# Swapping side chains on a nanobody against an RNase H-like domain protein

The target was a bacterial reverse transcriptase/retrotransposon-derived RNase H-like domain-containing protein, possibly just one domain of it: MSIIIDREKYTALMTLIQTSQGYVGSKVQPNGYTLKCSFDTGFACCISRNTRNSNLSVHFENESTDPATHFAILSAIS

The starting binder was a 114-residue nanobody: QVQLQESGGGLVQAGGSLRLSCAASGSLSDDYVNGWYRQAPGKQREFVAISDYKVELYAGSVKGRFTISRDNAKNTVYLQMNSLEPEDTAVYYCNVFQDDTLYWGQGTQVTVSA

Structure prediction before any mutation:
Amino acid sequence: MSIIIDREKYTALMTLIQTSQGYVGSKVQPNGYTLKCSFDTGFACCISRNTRNSNLSVHFENESTDPATHFAILSAIS
Amino acid sequence: QVQLQESGGGLVQAGGSLRLSCAASGSLSDDYVNGWYRQAPGKQREFVAISDYKVELYAGSVKGRFTISRDNAKNTVYLQMNSLEPEDTAVYYCNVFQDDTLYWGQGTQVTVSA
């Protein structure tokens, strides 16, 4: 499931992610427009740009490995 | 180099309000990001609020009750905390992220009594 957010939230969201405990790093995925932000728990937050508008799409991977980080990010952007 | 000092903590009854201040010494960039975090006894430090110059994000537990703000003339950032609950009891820390560096304050204690 993905969450749509205004692109202006990117800097604050990215700072929250990269200053969170367990953050490993981020890598642009092969599609060229998804940034996968990984944690040492296996959890990931994926941010995709939409070429048709100014919105971003956020989805998560392996949420059960890090429920606290998942909830912190989800609640901040919802 | 940036040094941060929190103030404004204390003891307050449930339903009350406090305003935390975080004064910066040194240069803040035009695009710094400010965050507030808290740590209760026996718990991990948790995110409370974060802002850049135009956007604010809040933890779900504080939305509608807490407001982050800045006064760049005073080189100070704030956290207004309203409708306080005993579960808000914690040491509150401010931070600033700029130029790929994260700076932390020392913390200020907030205690909310039932």

The site lay mainly on two helical stretches of the target, one running from E8 to T19 and the other including S75 and A76. The nanobody met the first with V33 of CDR1, I50, V55 and L57 of CDR2, and F97 and L102 of CDR3. Its framework residue F47 bridged both, while G60 and K63 hydrogen-bonded to the second.

Every structure and outcome here was a computer model's prediction, not a measurement. Each mutant was built from and compared with the reference, meaning the best design so far. Numbering is sequential along each chain rather than following an antibody scheme.

## 1. A59H

The A59H mutant was predicted to be a far better binder than the starting design. In CDR2, alanine had only grazed the target's S75, whereas histidine lay against F71 and A72. Its ring probably supplied surface that a methyl group could not.

The framework also engaged, with Y37 and R45 reaching the target's T19 and Q44 reaching Q21. I50 and F97 eased off T15, and L57 left K9. This mutant became the reference.

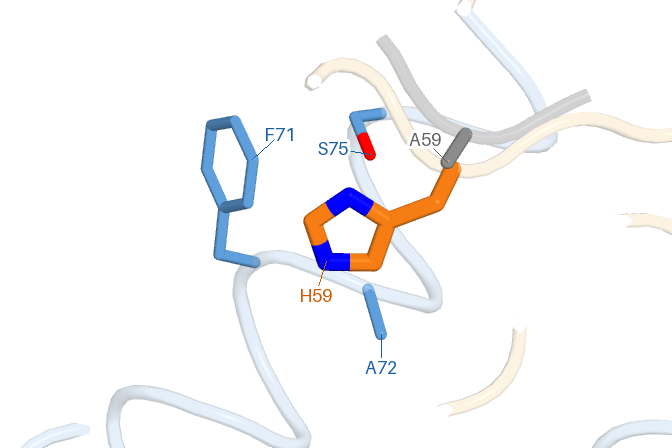
A59H beside the target's F71, A72 and S75, with the old side chain gray, the new one orange and target residues blue. These views use one predicted model apiece and draw its polar contacts as dashes; only those that persist from model to model count as bonds in the text.

## 2. V55M

V55M sharply lowered predicted affinity. This CDR2 valine had rested against the target's E8 and K9, and with methionine the model could no longer place the binder reliably. The longer chain may have lacked room there. Valine stayed.

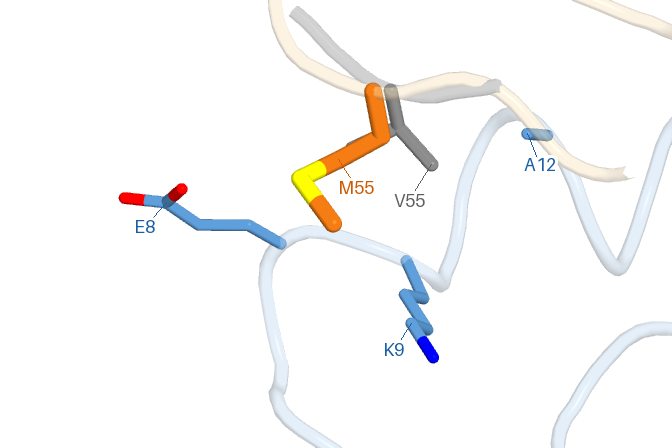
V55M near the target's E8, K9 and A12.

## 3. Y58K

With Y58K, binding was likely to be poorer. Tyrosine and lysine alike only skimmed the target's S75 and A76 from CDR2, although the binder's Q44 lost touch with Q21. The local contacts did not explain the drop, and tyrosine was kept.

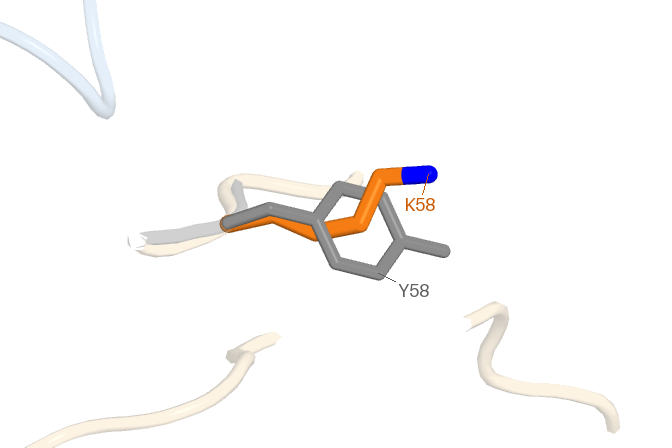
Y58K, with no target residue close enough to be drawn.

## 4. I50Q

In the model, I50Q made the binder far inferior to the reference. Isoleucine had nestled against the target's A12 and L16, and the mutant had no dependable binding position. A polar amide was probably a poor partner for that greasy patch, so the swap was dropped.

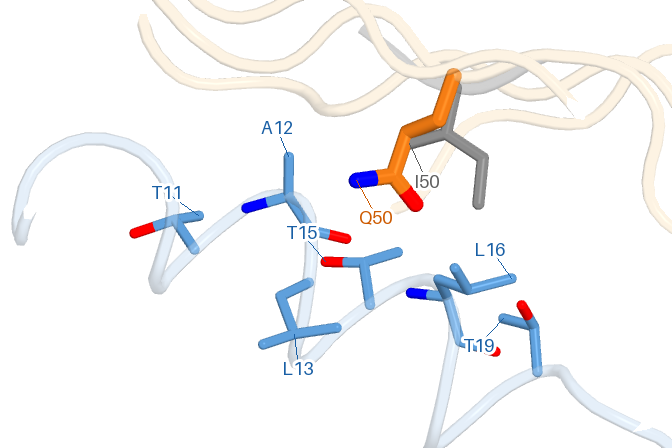
I50Q laid onto the reference's pose, near the target's A12, T15 and L16.

## 5. L102F

With L102F present, the binder's hold was expected to tighten. Leucine in CDR3 had touched the target's T19, while phenylalanine covered both T15 and T19. These threonines sit one helical turn apart, and a broad ring plausibly spanned them better. The binder's F47 also picked up A72, and I50 regained T15. This became the new reference.

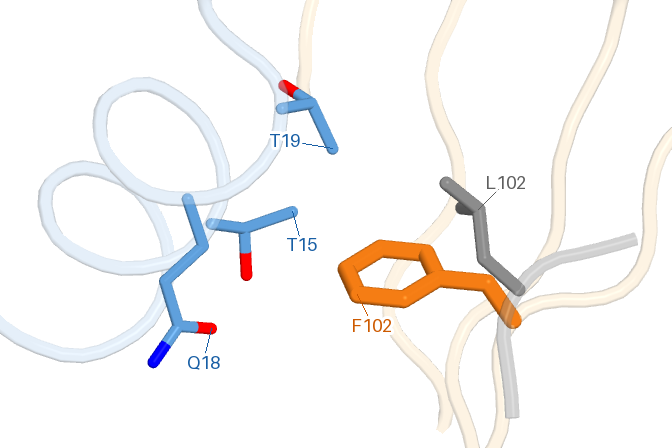
L102F beside the target's T15, Q18 and T19.

## 6. V33I, I50D, Y58H and F102R

Together, V33I, I50D, Y58H and F102R greatly weakened predicted affinity, leaving no trustworthy model of the complex. V33, I50 and F102 had all touched the target's T15, while Y58 was peripheral. Putting charges at 50 and 102, in place of two hydrophobic contacts, was a plausible cause, but no single swap could be blamed. None was kept.

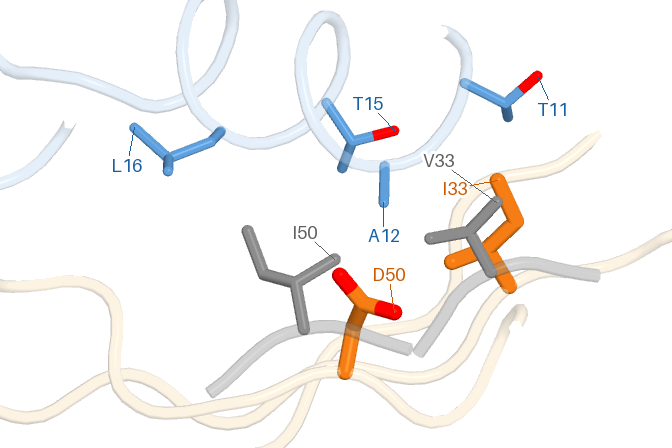
I50D and V33I laid onto the reference's pose, near the target's T11, A12, T15 and L16.

## 7. I50W, D52Y, L57I and F102L

The mutant with I50W, D52Y, L57I and F102L was a worse predicted binder than the reference, and it docked differently. Position 50 left the target's A12, T15 and L16 for V28, Y33 and L35, with a hydrogen bond to the G32 backbone. Position 52, previously marginal, now met Y10, R49 and L56, hydrogen-bonding to the first two.

Position 57 traded A12, L13 and A76 for S26 and L35, and 102 left its threonines to brush N31. The two bulkier CDR2 side chains may not have fitted the original site. The reference stood.

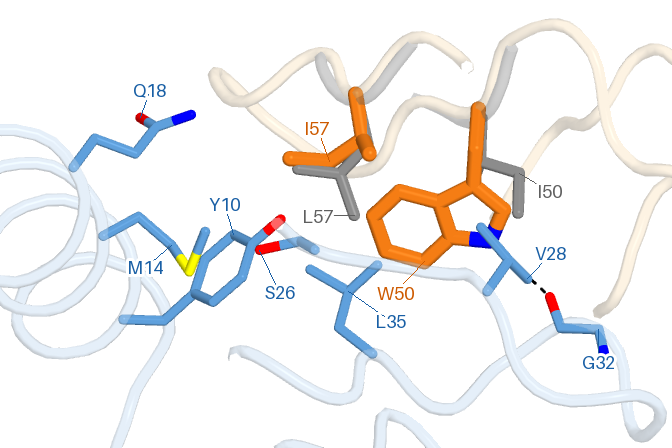
I50W and L57I with the old binder laid onto the new pose, near the target's Y10, S26, V28, G32 and L35.

## 8. D52P, Y58A, F97L and F102H

Combining D52P, Y58A, F97L and F102H cut predicted affinity steeply, and no convincing docking emerged. Of the four original residues, only F102 had made firm contact, with the target's T15 and T19. Histidine there was more polar, and proline could have strained CDR2, but the effects were inseparable. All four swaps were discarded.

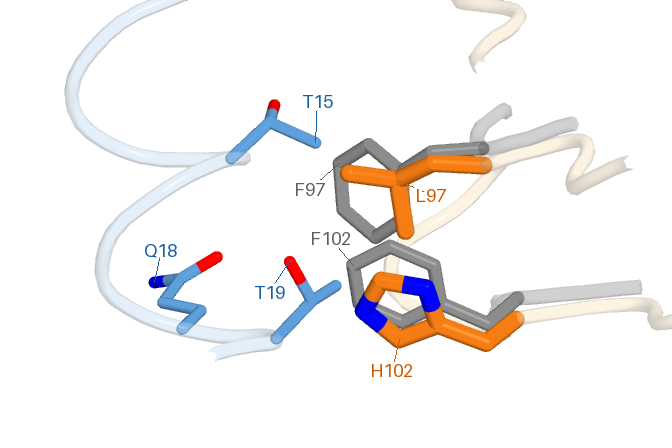
F102H and F97L laid onto the reference's pose, near the target's T15, Q18 and T19.

## 9. D31N, D52S, E56P and H59A

With D31N, D52S, E56P and H59A, binding was likely to be much poorer, and the binder's placement became uncertain. D31 and E56 had made no lasting target contact, and D52 very little. H59A removed the ring that met the target's F71 and A72, making it a natural suspect, though proline at 56 could also have distorted the backbone. The reference was unchanged.

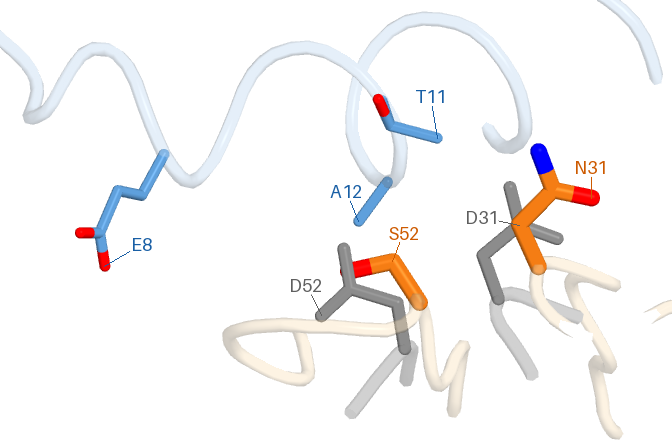
D52S and D31N, shown with the target's E8, T11 and A12.

## 10. N34A, D52S, V55A and F97N

N34A, D52S, V55A and F97N together made the binder superior to the reference in the model. Aspartate at 52 had hovered near the target's E8, T11 and A12, whereas serine settled against T11. Removing a negative charge near E8 may have helped.

Alanine at 55 kept K9 but gave up E8. Position 34 still had no steady contact, 97 still only brushed T15, and F102 slipped off T15. No swap could be credited alone, and all four went into the new reference.

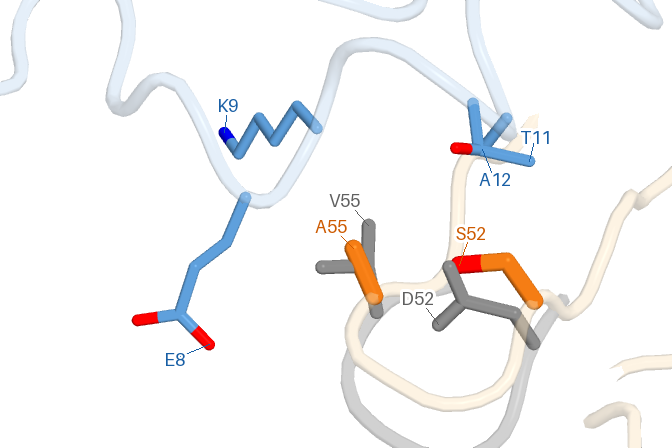
V55A and D52S beside the target's E8, K9, T11 and A12.

## 11. H59S

With H59S, the binder's hold was expected to loosen. Serine made no lasting contact where histidine had met the target's F71 and A72, and the binder's F47 lost A72 too. Like alanine, serine seemed too short to reach this patch. Histidine stayed.

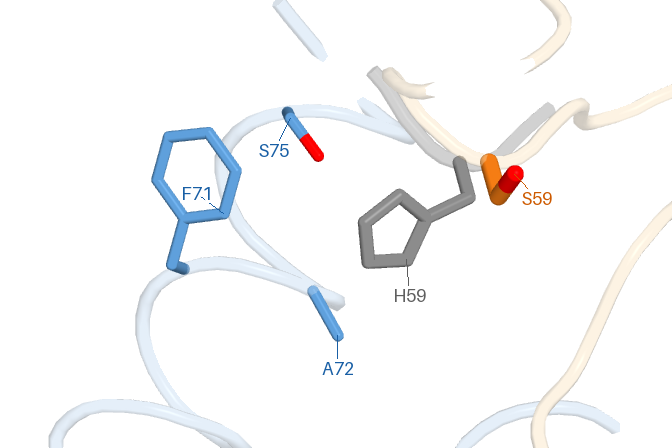
H59S near the target's F71, A72 and S75.

## 12. N97H

N97H left predicted affinity about as it was. Histidine hydrogen-bonded to the target's T15, which asparagine had only skimmed, and the binder's F102 added a contact with Q18. The new bond may merely have replaced one to water. Asparagine was retained.

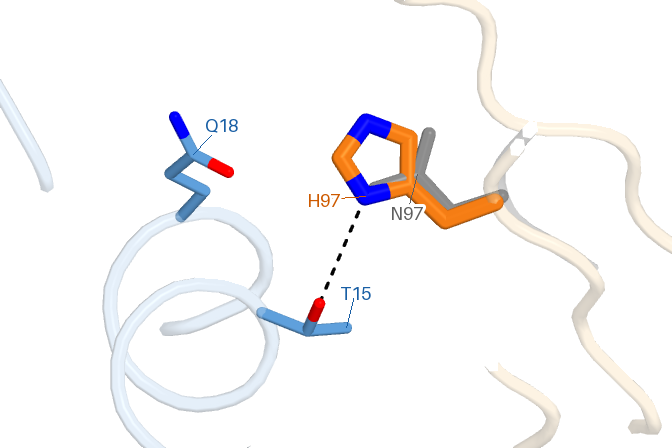
N97H beside the target's T15 and Q18.

## 13. Y53S, A55V, H59A and D99N

The mutant carrying Y53S, A55V, H59A and D99N was predicted to bind far worse than the reference. Positions 53 and 99 had no steady contact before or after, and valine at 55 regained the target's E8. The binder's N97 bonded to T15, and F102 reached Q18.

However, alanine at 59 lost F71 and A72, while F47 lost A72 and L57 lost L13. Given the single swaps at 59, the missing histidine probably contributed. Nothing was carried forward.

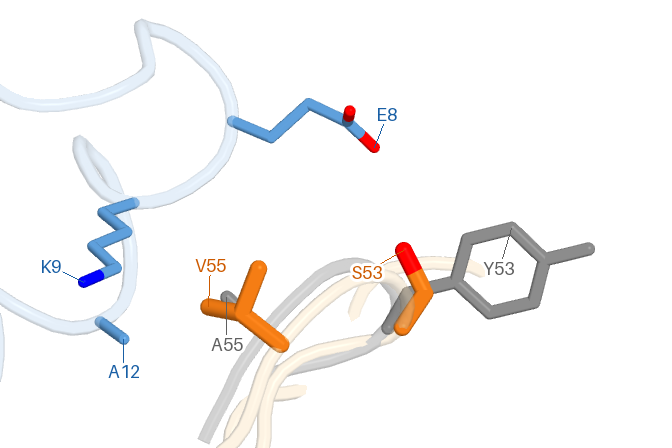
A55V and Y53S, shown with the target's E8, K9 and A12.

## 14. S52K

S52K lowered predicted affinity by a wide margin. Lysine still touched the target's T11, as serine had, but the binder's nearby K54 lost E8. A long, charged chain may have disturbed this part of CDR2, although the contacts changed little for so large a drop. Serine stayed.

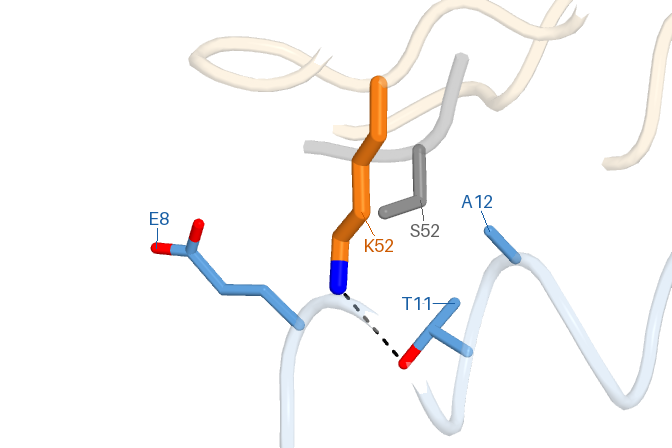
S52K beside the target's E8, T11 and A12.

## 15. I50T

With I50T, binding was likely to be poorer. Isoleucine had covered the target's A12, T15 and L16, while threonine leaned only on L16 and hydrogen-bonded to the A12 backbone. Elsewhere, the binder's V33 gained T11, R45 bonded to Q21 and N97 to T15, but F47 lost A72. The extra hydrogen bonds apparently could not repay the lost hydrophobic contact, and isoleucine was kept.

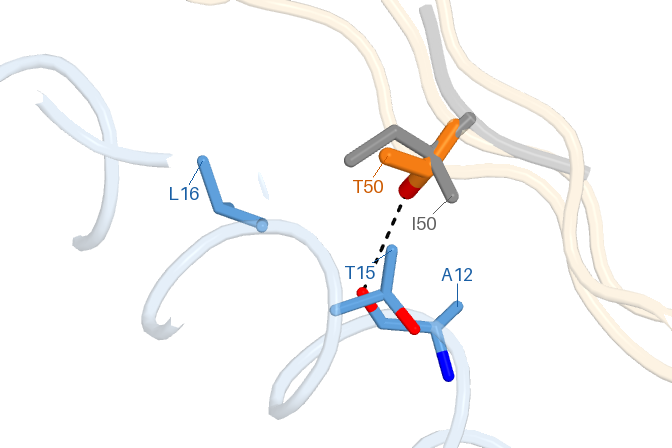
I50T beside the target's A12, T15 and L16.

## 16. V33E, L57M, H59N and F102N

In the model, V33E, L57M, H59N and F102N made the binder far inferior to the reference, with no credible bound arrangement. All four original residues had touched the target: V33 at T15, L57 at A12, L13 and A76, H59 at F71 and A72, and F102 at T19. Losing two rings and adding a charge probably disrupted too much at once. The set was rejected.

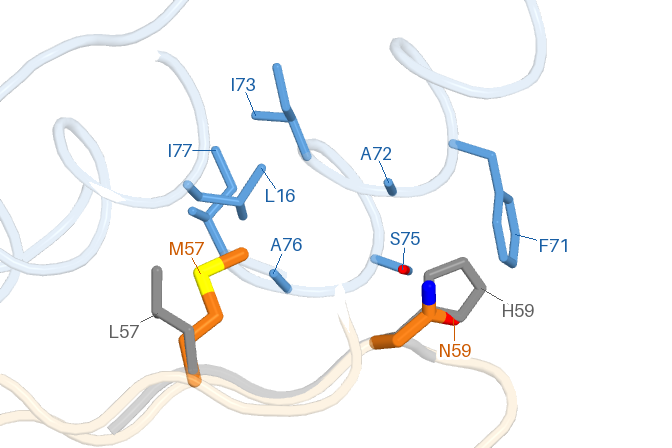
L57M and H59N laid onto the reference's pose, near the target's L16, F71, A72 and A76.

## What this target wants from a binder

The best design overall was mutant 10, carrying N34A, D52S, V55A, A59H, F97N and L102F: QVQLQESGGGLVQAGGSLRLSCAASGSLSDDYVAGWYRQAPGKQREFVAISSYKAELYHGSVKGRFTISRDNAKNTVYLQMNSLEPEDTAVYYCNVNQDDTFYWGQGTQVTVSA

Its interface was modelled with confidence, and its predicted binding was far better than the starting design's.

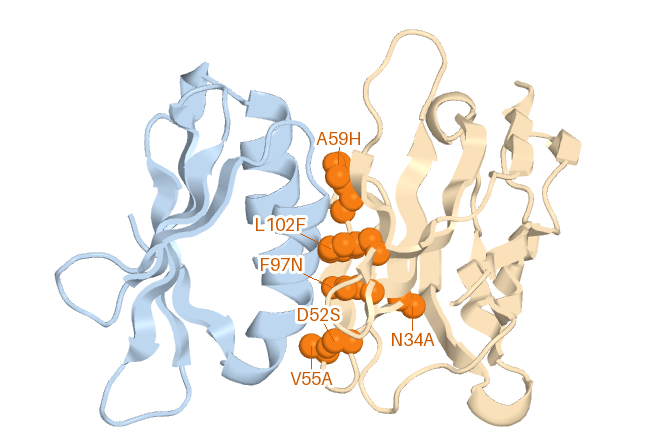
The final complex, with the target pale blue, the binder pale orange and side chains that differ from the start as orange spheres.

The predictions favored a hydrophobic center, with the binder's F47, I50 and L57 covering the target's A12, L13, L16 and A76, and V33 beside T15. Rings did well on either side: histidine at 59 against F71 and A72, and phenylalanine at 102 against T19. The framework supplied hydrogen bonds, from Y37 and R45 to T19 and from G60 and K63 to the S75 and S78 region, though these residues were never varied.

Near the target's E8, K9 and T11, the predictions leaned toward compact side chains, with serine at 52 and alanine at 55 arriving as part of a group. Position 97 accepted asparagine and histidine about equally. The swaps to avoid, by the model's account, were polar residues at 50, small ones at 59, methionine at 55, and lysine at 52 or 58. Extra hydrogen bonds were not enough by themselves to improve predicted binding.